Interviewer: What surface of the target does this nanobody cover?

Designer: It covers strand residues, helix edges and neighboring loops on a dinitrogenase iron-molybdenum cofactor biosynthesis domain-containing protein from Desulfurella. The structures and the effects on binding are all computational predictions, not measured by experiment.

Interviewer: The target sequence is: MKVMMPLIGDVLSEHFGRAQRFVIYEIENGVVKDKKFYDSIEHQEGAFPAWAKSQNVDLVILCGVGPRAIEFFNSYGIDVISGVAPQEHSKTMQDYLDGTLIYTNKSVCEH

The starting binder is: DVQLVESGGGLVQAGGSLGLSCAASGTDLFRGSVGWYRQAPGKQREMVATSKGIKNINYADSAKGRFTISRDNAKNTVYLQMNSLKPEDTAVYYCNYKRPGGYGGDYDYWGQGTQVTVSS

Modelled complex:
């Protein structure tokens, strides 16, 4: 399973479209097998879900995201967790794996 | 599309053991939470066991110490081992899988159920 998070520095970005970079975790049997970083470049909002699909991403974990972006992710078979508080990506990944990640599934960032 | 198929139900004498299986297709069970629920005739469906990640395993009080939920990732399958069965455990047992959703909440999937009957 591949999990992607948009970042500013090492922290989840509050807005999906303003990320400086992205991290993709590869998870097998509940264990992190790999972690790779990708630089963000300017692109249209709709282009990023297609890029995530091209990387075989299964899940994105986000703070804030618009409903149109969610529809694009879902149409590619990519699940979305939204409404996560901005925190360090490794902590967020561990909380998800532990089953303790708090999220709201709202389209706006929660604090 | 996501399908859940339960198996392993049947008739067993009180004090006996039974292992239930739930095979998933169309998804990887790692993407979400899994659980077992049961419904006896005339009663509401109740949680028996849930597994969220590695650390977050919960059992109903009626199941603690007797039932064990587990996963086999290679087979994309979740299990419920039931020991020391009692007539009160007689119910239809349902496999549940909850996957993270987007807008509007998480996706929730159920199997068709498997009958467990415990005779005294």
């Amino acid at each position: 399973m591949k999990v992607m998070m948009p970042l500013i520095g090492d922290v989840l970005s509050e807005h999906f479209g303003r990320a400086q970079r992205f991290v993709i975790y590869e998870i097998e049997n509940g264990v992190v097998k790999d972690k790779k970083f990708y630089d963000s470049i300017e692109h249209q909002e709709g282009a990023f879900p297609a890029w995530a699909k091209s990387q075989n991403v299964d899940l994105v974990i986000l703070c804030g995201v618009g409903p149109r972006a969610i529809e694009f992710f879902n149409s590619y078979g990519i699940d979305v967790i939204s409404g996560v508080a901005p925190q360090e990506h490794s902590k967020t990944m561990q909380d998800y794996l532990d089953g303790t990640l708090i999220y709201t599934n709202k389209s706006v960032c929660e604090h | 599309d996501v399908q859940l198929v339960e198996s392993g139900g049947g008739l067993v004498q009180a004090g006996g053991s039974l292992g239930l299986s739930c095979a998933a297709s169309g998804t990887d069970l790692f993407r979400g939470s899994v659980g077992w629920y049961r419904q006896a005739p005339g009663k509401q469906r109740e949680m028996v066991a849930t597994s969220k990640g590695i650390k977050n395993i919960n059992y109903a009080d009626s199941a603690k110490g007797r039932f064990t939920i587990s996963r086999d990732n290679a087979k994309n399958t979740v299990y419920l081992q039931m020991n020391s069965l009692k007539p009160e455990d007689t119910a239809v047992y349902y496999c549940n899988y909850k996957r993270p959703g987007g807008y509007g909440g998480d996706y929730d999937y159920w199997g068709q159920g498997t009958q467990v009957t415990v005779s005294s």

Numbering runs sequentially along each chain. What comes of changing binder arginine 31 to glutamine?

Designer: Arg31, in CDR1, rests against target Met1, forms a salt bridge with Asp79 and makes a backbone hydrogen bond to Tyr96. The edit is expected to hurt. No reliable pose emerges, leaving the cause uncertain.

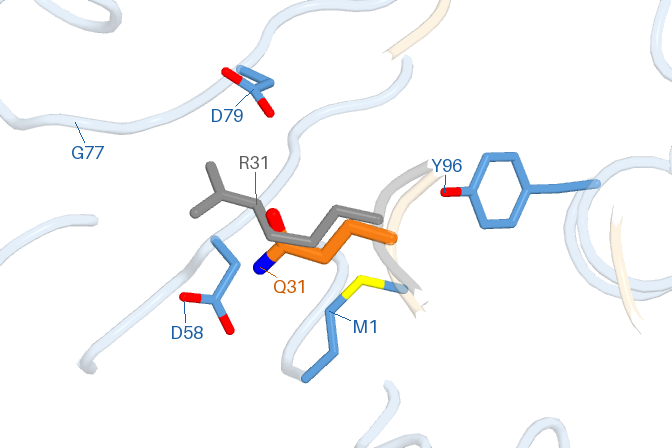
Arginine 31 to glutamine on the earlier pose, with the old side chain gray, the new one orange and target residues, including Met1, Asp79 and Tyr96, blue. Here and below, any dashes link polar atoms that lie close in one sampled model; the text goes by what most predictions agree on, which may be fewer bonds.

Interviewer: And arginine 99 to glycine with glycine 102 to isoleucine, in CDR3?

Designer: Arg99 pairs with target Asp79, while Gly102 grazes target Ile70, Asn74, Val80 and Asn105. Predicted affinity falls. The pose is uncertain, but a lost charge pair or crowding could be responsible.

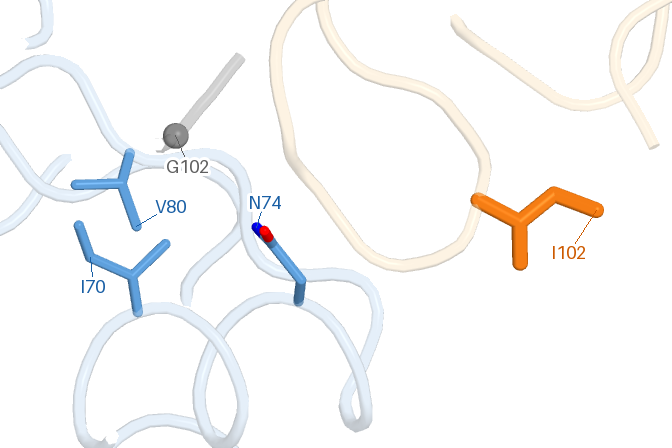
Glycine 102 to isoleucine on the earlier pose, near target Ile70, Asn74 and Val80.

Interviewer: What about leucine 29 to isoleucine?

Designer: This CDR1 leucine has no lasting contact with the target. The edit is expected to help, making this candidate the best design so far. Ile29 makes no stable contact either, and binder Asp106 stops leaning on target Tyr103, so the contacts don't explain the gain.

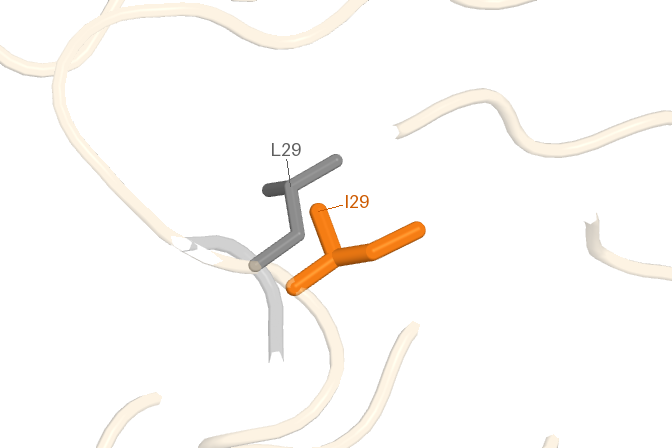
Leucine 29 to isoleucine, with no target residue close enough to show.

Interviewer: Building on that, arginine 31 to valine with lysine 52 to isoleucine?

Designer: Arg31 has its earlier partners plus a hydrogen bond to the backbone of target Asp58. Lys52, in CDR2, touches target Gly99. Predicted affinity decreases sharply. Without a dependable pose, I can't apportion the loss between them.

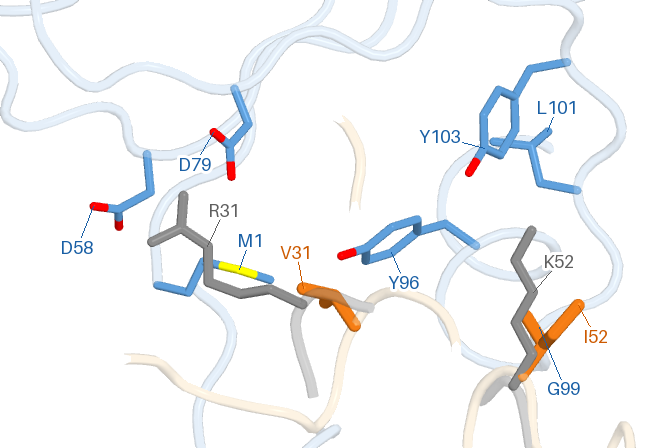
Arginine 31 to valine and lysine 52 to isoleucine on the earlier pose, near target Met1, Asp79 and Gly99.

Interviewer: How does lysine 55 to arginine fare?

Designer: Lys55, in CDR2, holds target Asp98 through packing, a salt bridge and a backbone hydrogen bond. The swap is computed to be unfavorable, with no clear pose. Since the charge is preserved, side-chain shape may matter.

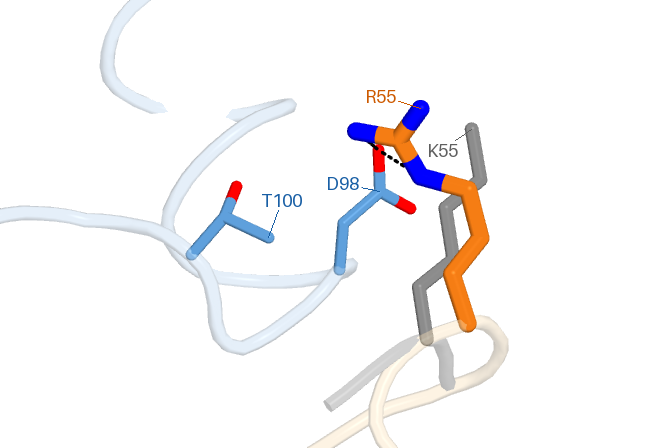
Lysine 55 to arginine beside target Asp98 and Thr100.

Interviewer: And arginine 31 to glycine with glycine 105 to tyrosine?

Designer: Arg31 engages target Met1, Asp58, Asp79 and Tyr96; Gly105, in CDR3, brushes target Asn105. The pair is expected to reduce affinity greatly. The binder has no convincing placement, and either the missing side chain or the added ring could be why.

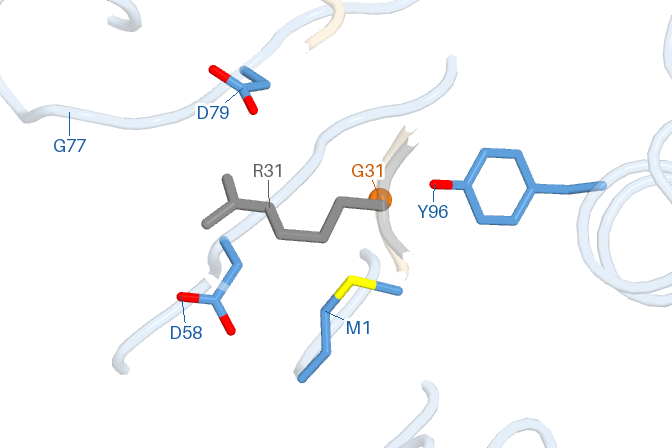
Arginine 31 to glycine near target Met1, Asp58, Asp79 and Tyr96.

Interviewer: What about arginine 31 to isoleucine?

Designer: Arginine starts with those same contacts, including the salt bridge. Predicted affinity rises substantially, and this becomes the best design so far. Ile31 nestles against target Met1, Leu59 and Asp79 and keeps the backbone bond to Tyr96, while binder Ile54 gains contact with target Gly30. A well-fitted hydrophobic group seems worth more here than the charge pair. The similar valine may be too short, or its accompanying edit may be to blame.

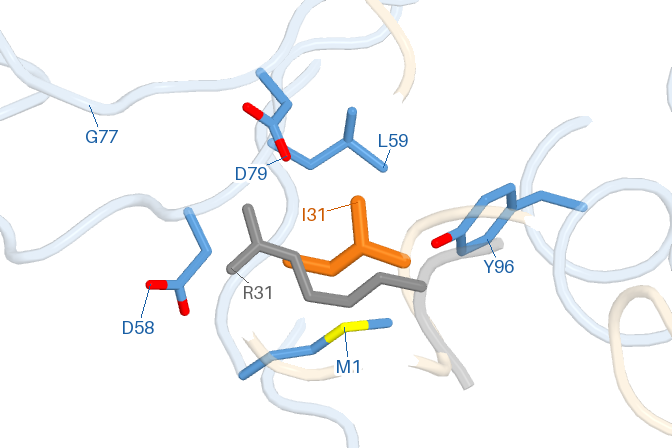
Arginine 31 to isoleucine among target Met1, Leu59, Asp79 and Tyr96.

Interviewer: Then threonine 27 to isoleucine with glycine 104 to aspartate?

Designer: Thr27, in CDR1, just reaches target Asp79, and Gly104, in CDR3, skims target Asn105. This candidate is computed to be strongly unfavorable. It has no trustworthy pose, though aspartate might restrict the loop or repel nearby target acids.

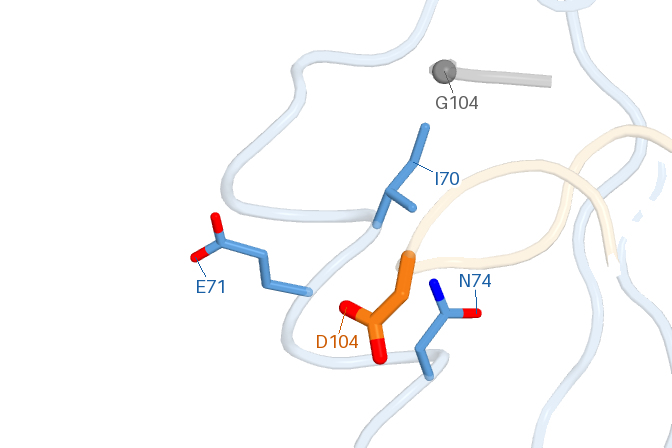
Glycine 104 to aspartate on the earlier pose, near target Ile70, Glu71 and Asn74.

Interviewer: What does glycine 53 to tyrosine do?

Designer: Gly53, in CDR2, lightly touches the target from Tyr96 to Gly99. Predicted affinity falls steeply. The ring meets target Met1, Gly30, Tyr96 and Leu97, and binder Gly104 gains a backbone bond to target Asn105. But binder Phe30 loses target Gly30 and Leu97, and binder Ile31 loses target Met1. Tyrosine probably displaces better-fitting neighbors.

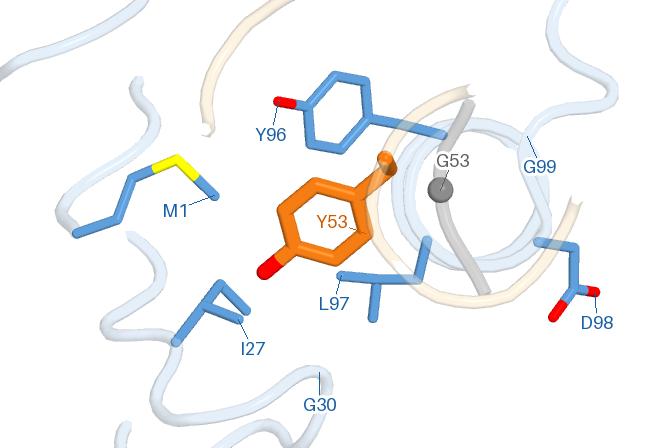
Glycine 53 to tyrosine among target Met1, Gly30, Tyr96 and Leu97.

Interviewer: And isoleucine 31 to threonine with aspartate 106 to tyrosine?

Designer: Ile31 occupies the patch around target Leu59; Asp106, in CDR3, hydrogen-bonds to target Asn105. Together the edits are expected to hurt badly. The pose changes: Thr31 has no stable partner, and Tyr106 meets target Arg21, Phe37, Tyr38 and Asp39. This suggests the original fit is disrupted, by either edit or both.

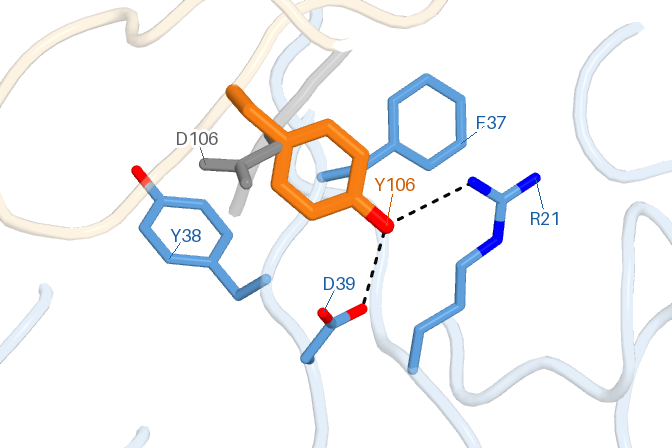
Aspartate 106 to tyrosine near target Arg21, Phe37, Tyr38 and Asp39, with the old binder overlaid on the new pose.

Interviewer: How about isoleucine 54 to leucine with glycine 101 to arginine?

Designer: Ile54, in CDR2, lies against target Gly30 and Leu97, pairing backbones with the latter. Gly101, in CDR3, grazes target Ile70, Asn74 and Val80. Predicted affinity increases, and both edits carry forward. Leu54 keeps the same contacts, while new backbone bonds join binder Arg101, Pro100 and Gly104 to target Asn74, Val80 and Asn105, respectively. Binder Tyr103 loses target Pro67. A better-seated CDR3 may explain the gain, but neither edit is isolated.

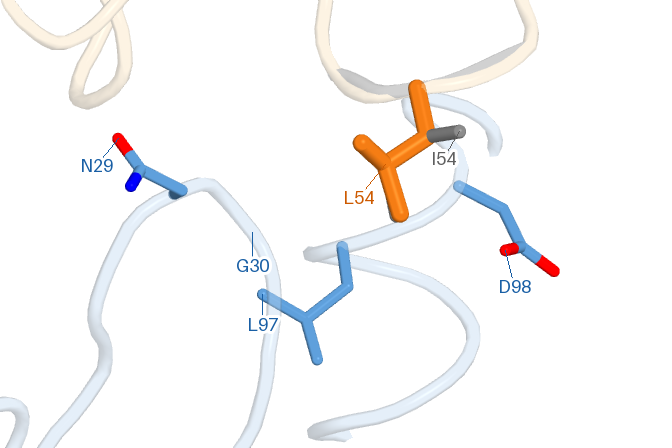
Isoleucine 54 to leucine beside target Gly30 and Leu97.

Interviewer: And aspartate 28 to glutamate with leucine 54 to phenylalanine?

Designer: Asp28, in CDR1, scarcely reaches target Met1; Leu54 rests on target Gly30 and Leu97. The combination is expected to reduce affinity. Phe54 keeps leucine's contacts, and binder Arg101 gains packing with target Asn74 and a salt bridge to Asp79. Glu28 presses against target Met1 but approaches Asp58, so repulsion, or the ring's bulk, may outweigh those gains.

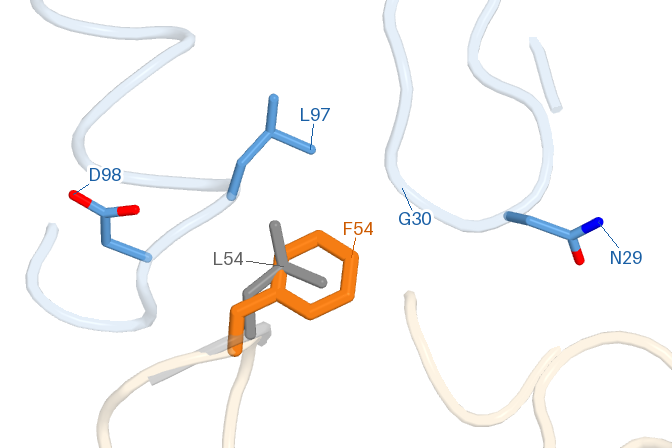
Leucine 54 to phenylalanine beside target Gly30 and Leu97.

Interviewer: What happens with arginine 99 to lysine?

Designer: Arg99 lies against target Asp79 in a salt bridge. Predicted affinity decreases. Lysine keeps that pairing, and contacts appear with target Tyr96 and Ser82. However, binder Pro100 and Arg101 lose their backbone bonds, and Ile31 loses target Leu59. Arginine may position the loop better.

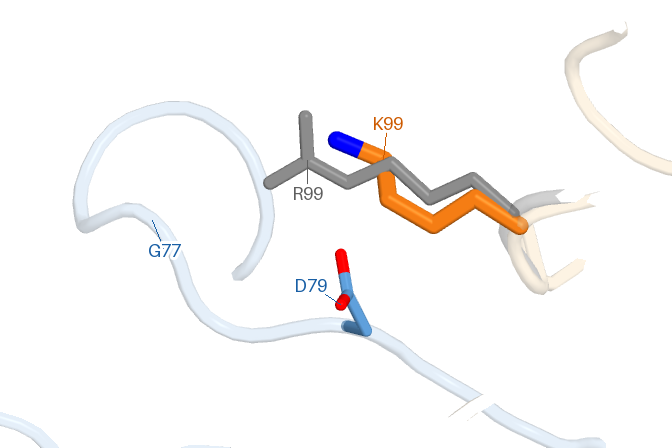
Arginine 99 to lysine near target Gly77 and Asp79.

Interviewer: And aspartate 28 to asparagine?

Designer: Asp28 only brushes target Met1. Predicted affinity is essentially unchanged, so the best design so far stands. Asn28 is just as peripheral, although binder Gly102 gains a backbone bond to target Ser82. The charge seems dispensable.

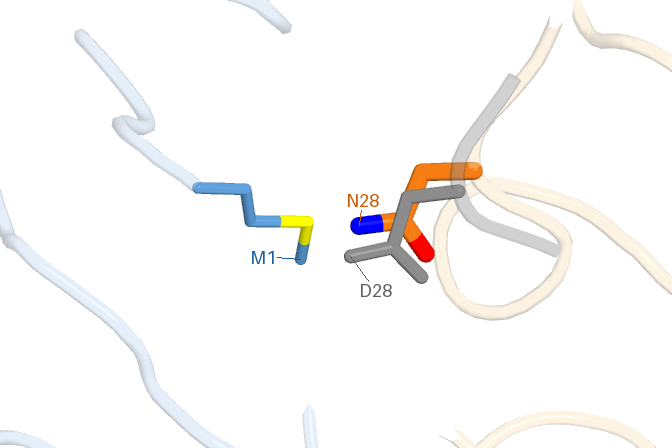
Aspartate 28 to asparagine beside target Met1.

Interviewer: What about isoleucine 31 to proline?

Designer: Ile31 touches target Met1, Leu59 and Asp79, with its backbone bonded to Tyr96. The edit is computed to be highly unfavorable. Proline contacts target Met1, Tyr96 and Leu97 but loses that bond, plausibly because it lacks an amide hydrogen. Binder Phe30, Leu54 and Gly104 also lose contacts.

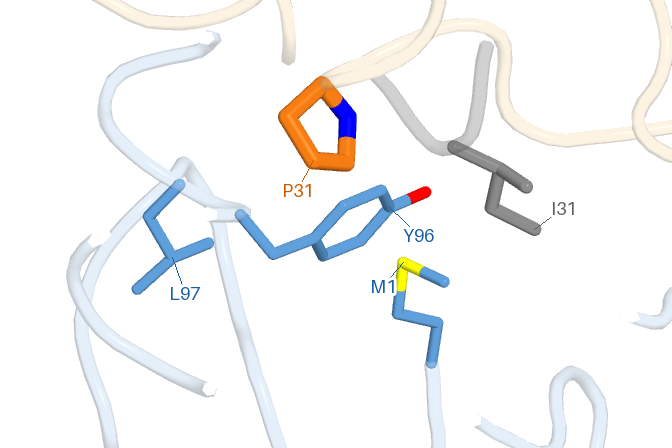
Isoleucine 31 to proline near target Met1, Tyr96 and Leu97, with the old binder overlaid on the new pose.

Interviewer: And arginine 99 to lysine with aspartate 106 to serine?

Designer: Arg99 pairs with target Asp79, and Asp106 hydrogen-bonds to target Tyr103 and Asn105. Predicted affinity falls. Lys99 keeps the salt bridge, but Ser106 has no lasting partner. Binder Tyr103 gains target Pro67 and Ser82, yet binder Pro100 and Arg101 again lose their backbone bonds, which suggests lysine contributes.

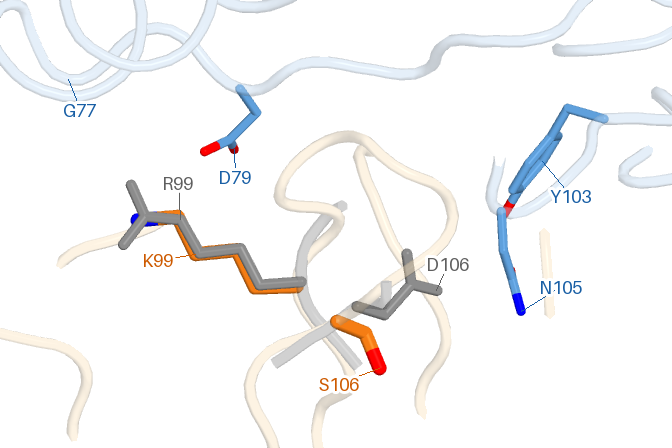
Arginine 99 to lysine and aspartate 106 to serine near target Asp79, Tyr103 and Asn105.

Interviewer: Which design is best overall?

Designer: The one combining leucine 29 to isoleucine, arginine 31 to isoleucine, isoleucine 54 to leucine and glycine 101 to arginine. Its predicted affinity is far above the start, and its interface is confidently modeled.

Its sequence is: DVQLVESGGGLVQAGGSLGLSCAASGTDIFIGSVGWYRQAPGKQREMVATSKGLKNINYADSAKGRFTISRDNAKNTVYLQMNSLKPEDTAVYYCNYKRPRGYGGDYDYWGQGTQVTVSS

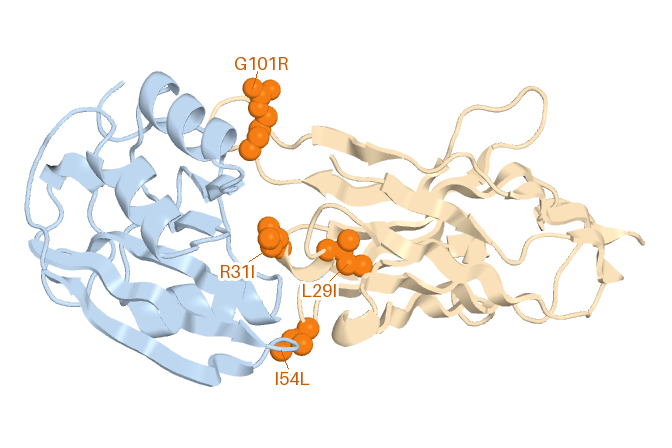
The final complex, with the target pale blue, the binder pale orange and the edited side chains as orange spheres.

Interviewer: So what does this target want from a binder?

Designer: The predictions favor hydrophobic side chains at binder positions 30, 31 and 54, covering target Met1, Leu59 and Leu97, especially isoleucine at 31 with its backbone bonded to target Tyr96. Around that patch, they favor binder Lys55 against target Asp98, binder Arg99 against target Asp79, and binder Asp106 against target Tyr103 and Asn105. Backbone bonds tie CDR2 to target Leu97 through Gly99, and CDR3 to target Asn74, Val80 and Asn105. The predictions argue against proline at binder position 31, a bulky ring at 53, and treating lysine and arginine as interchangeable at 55 or 99.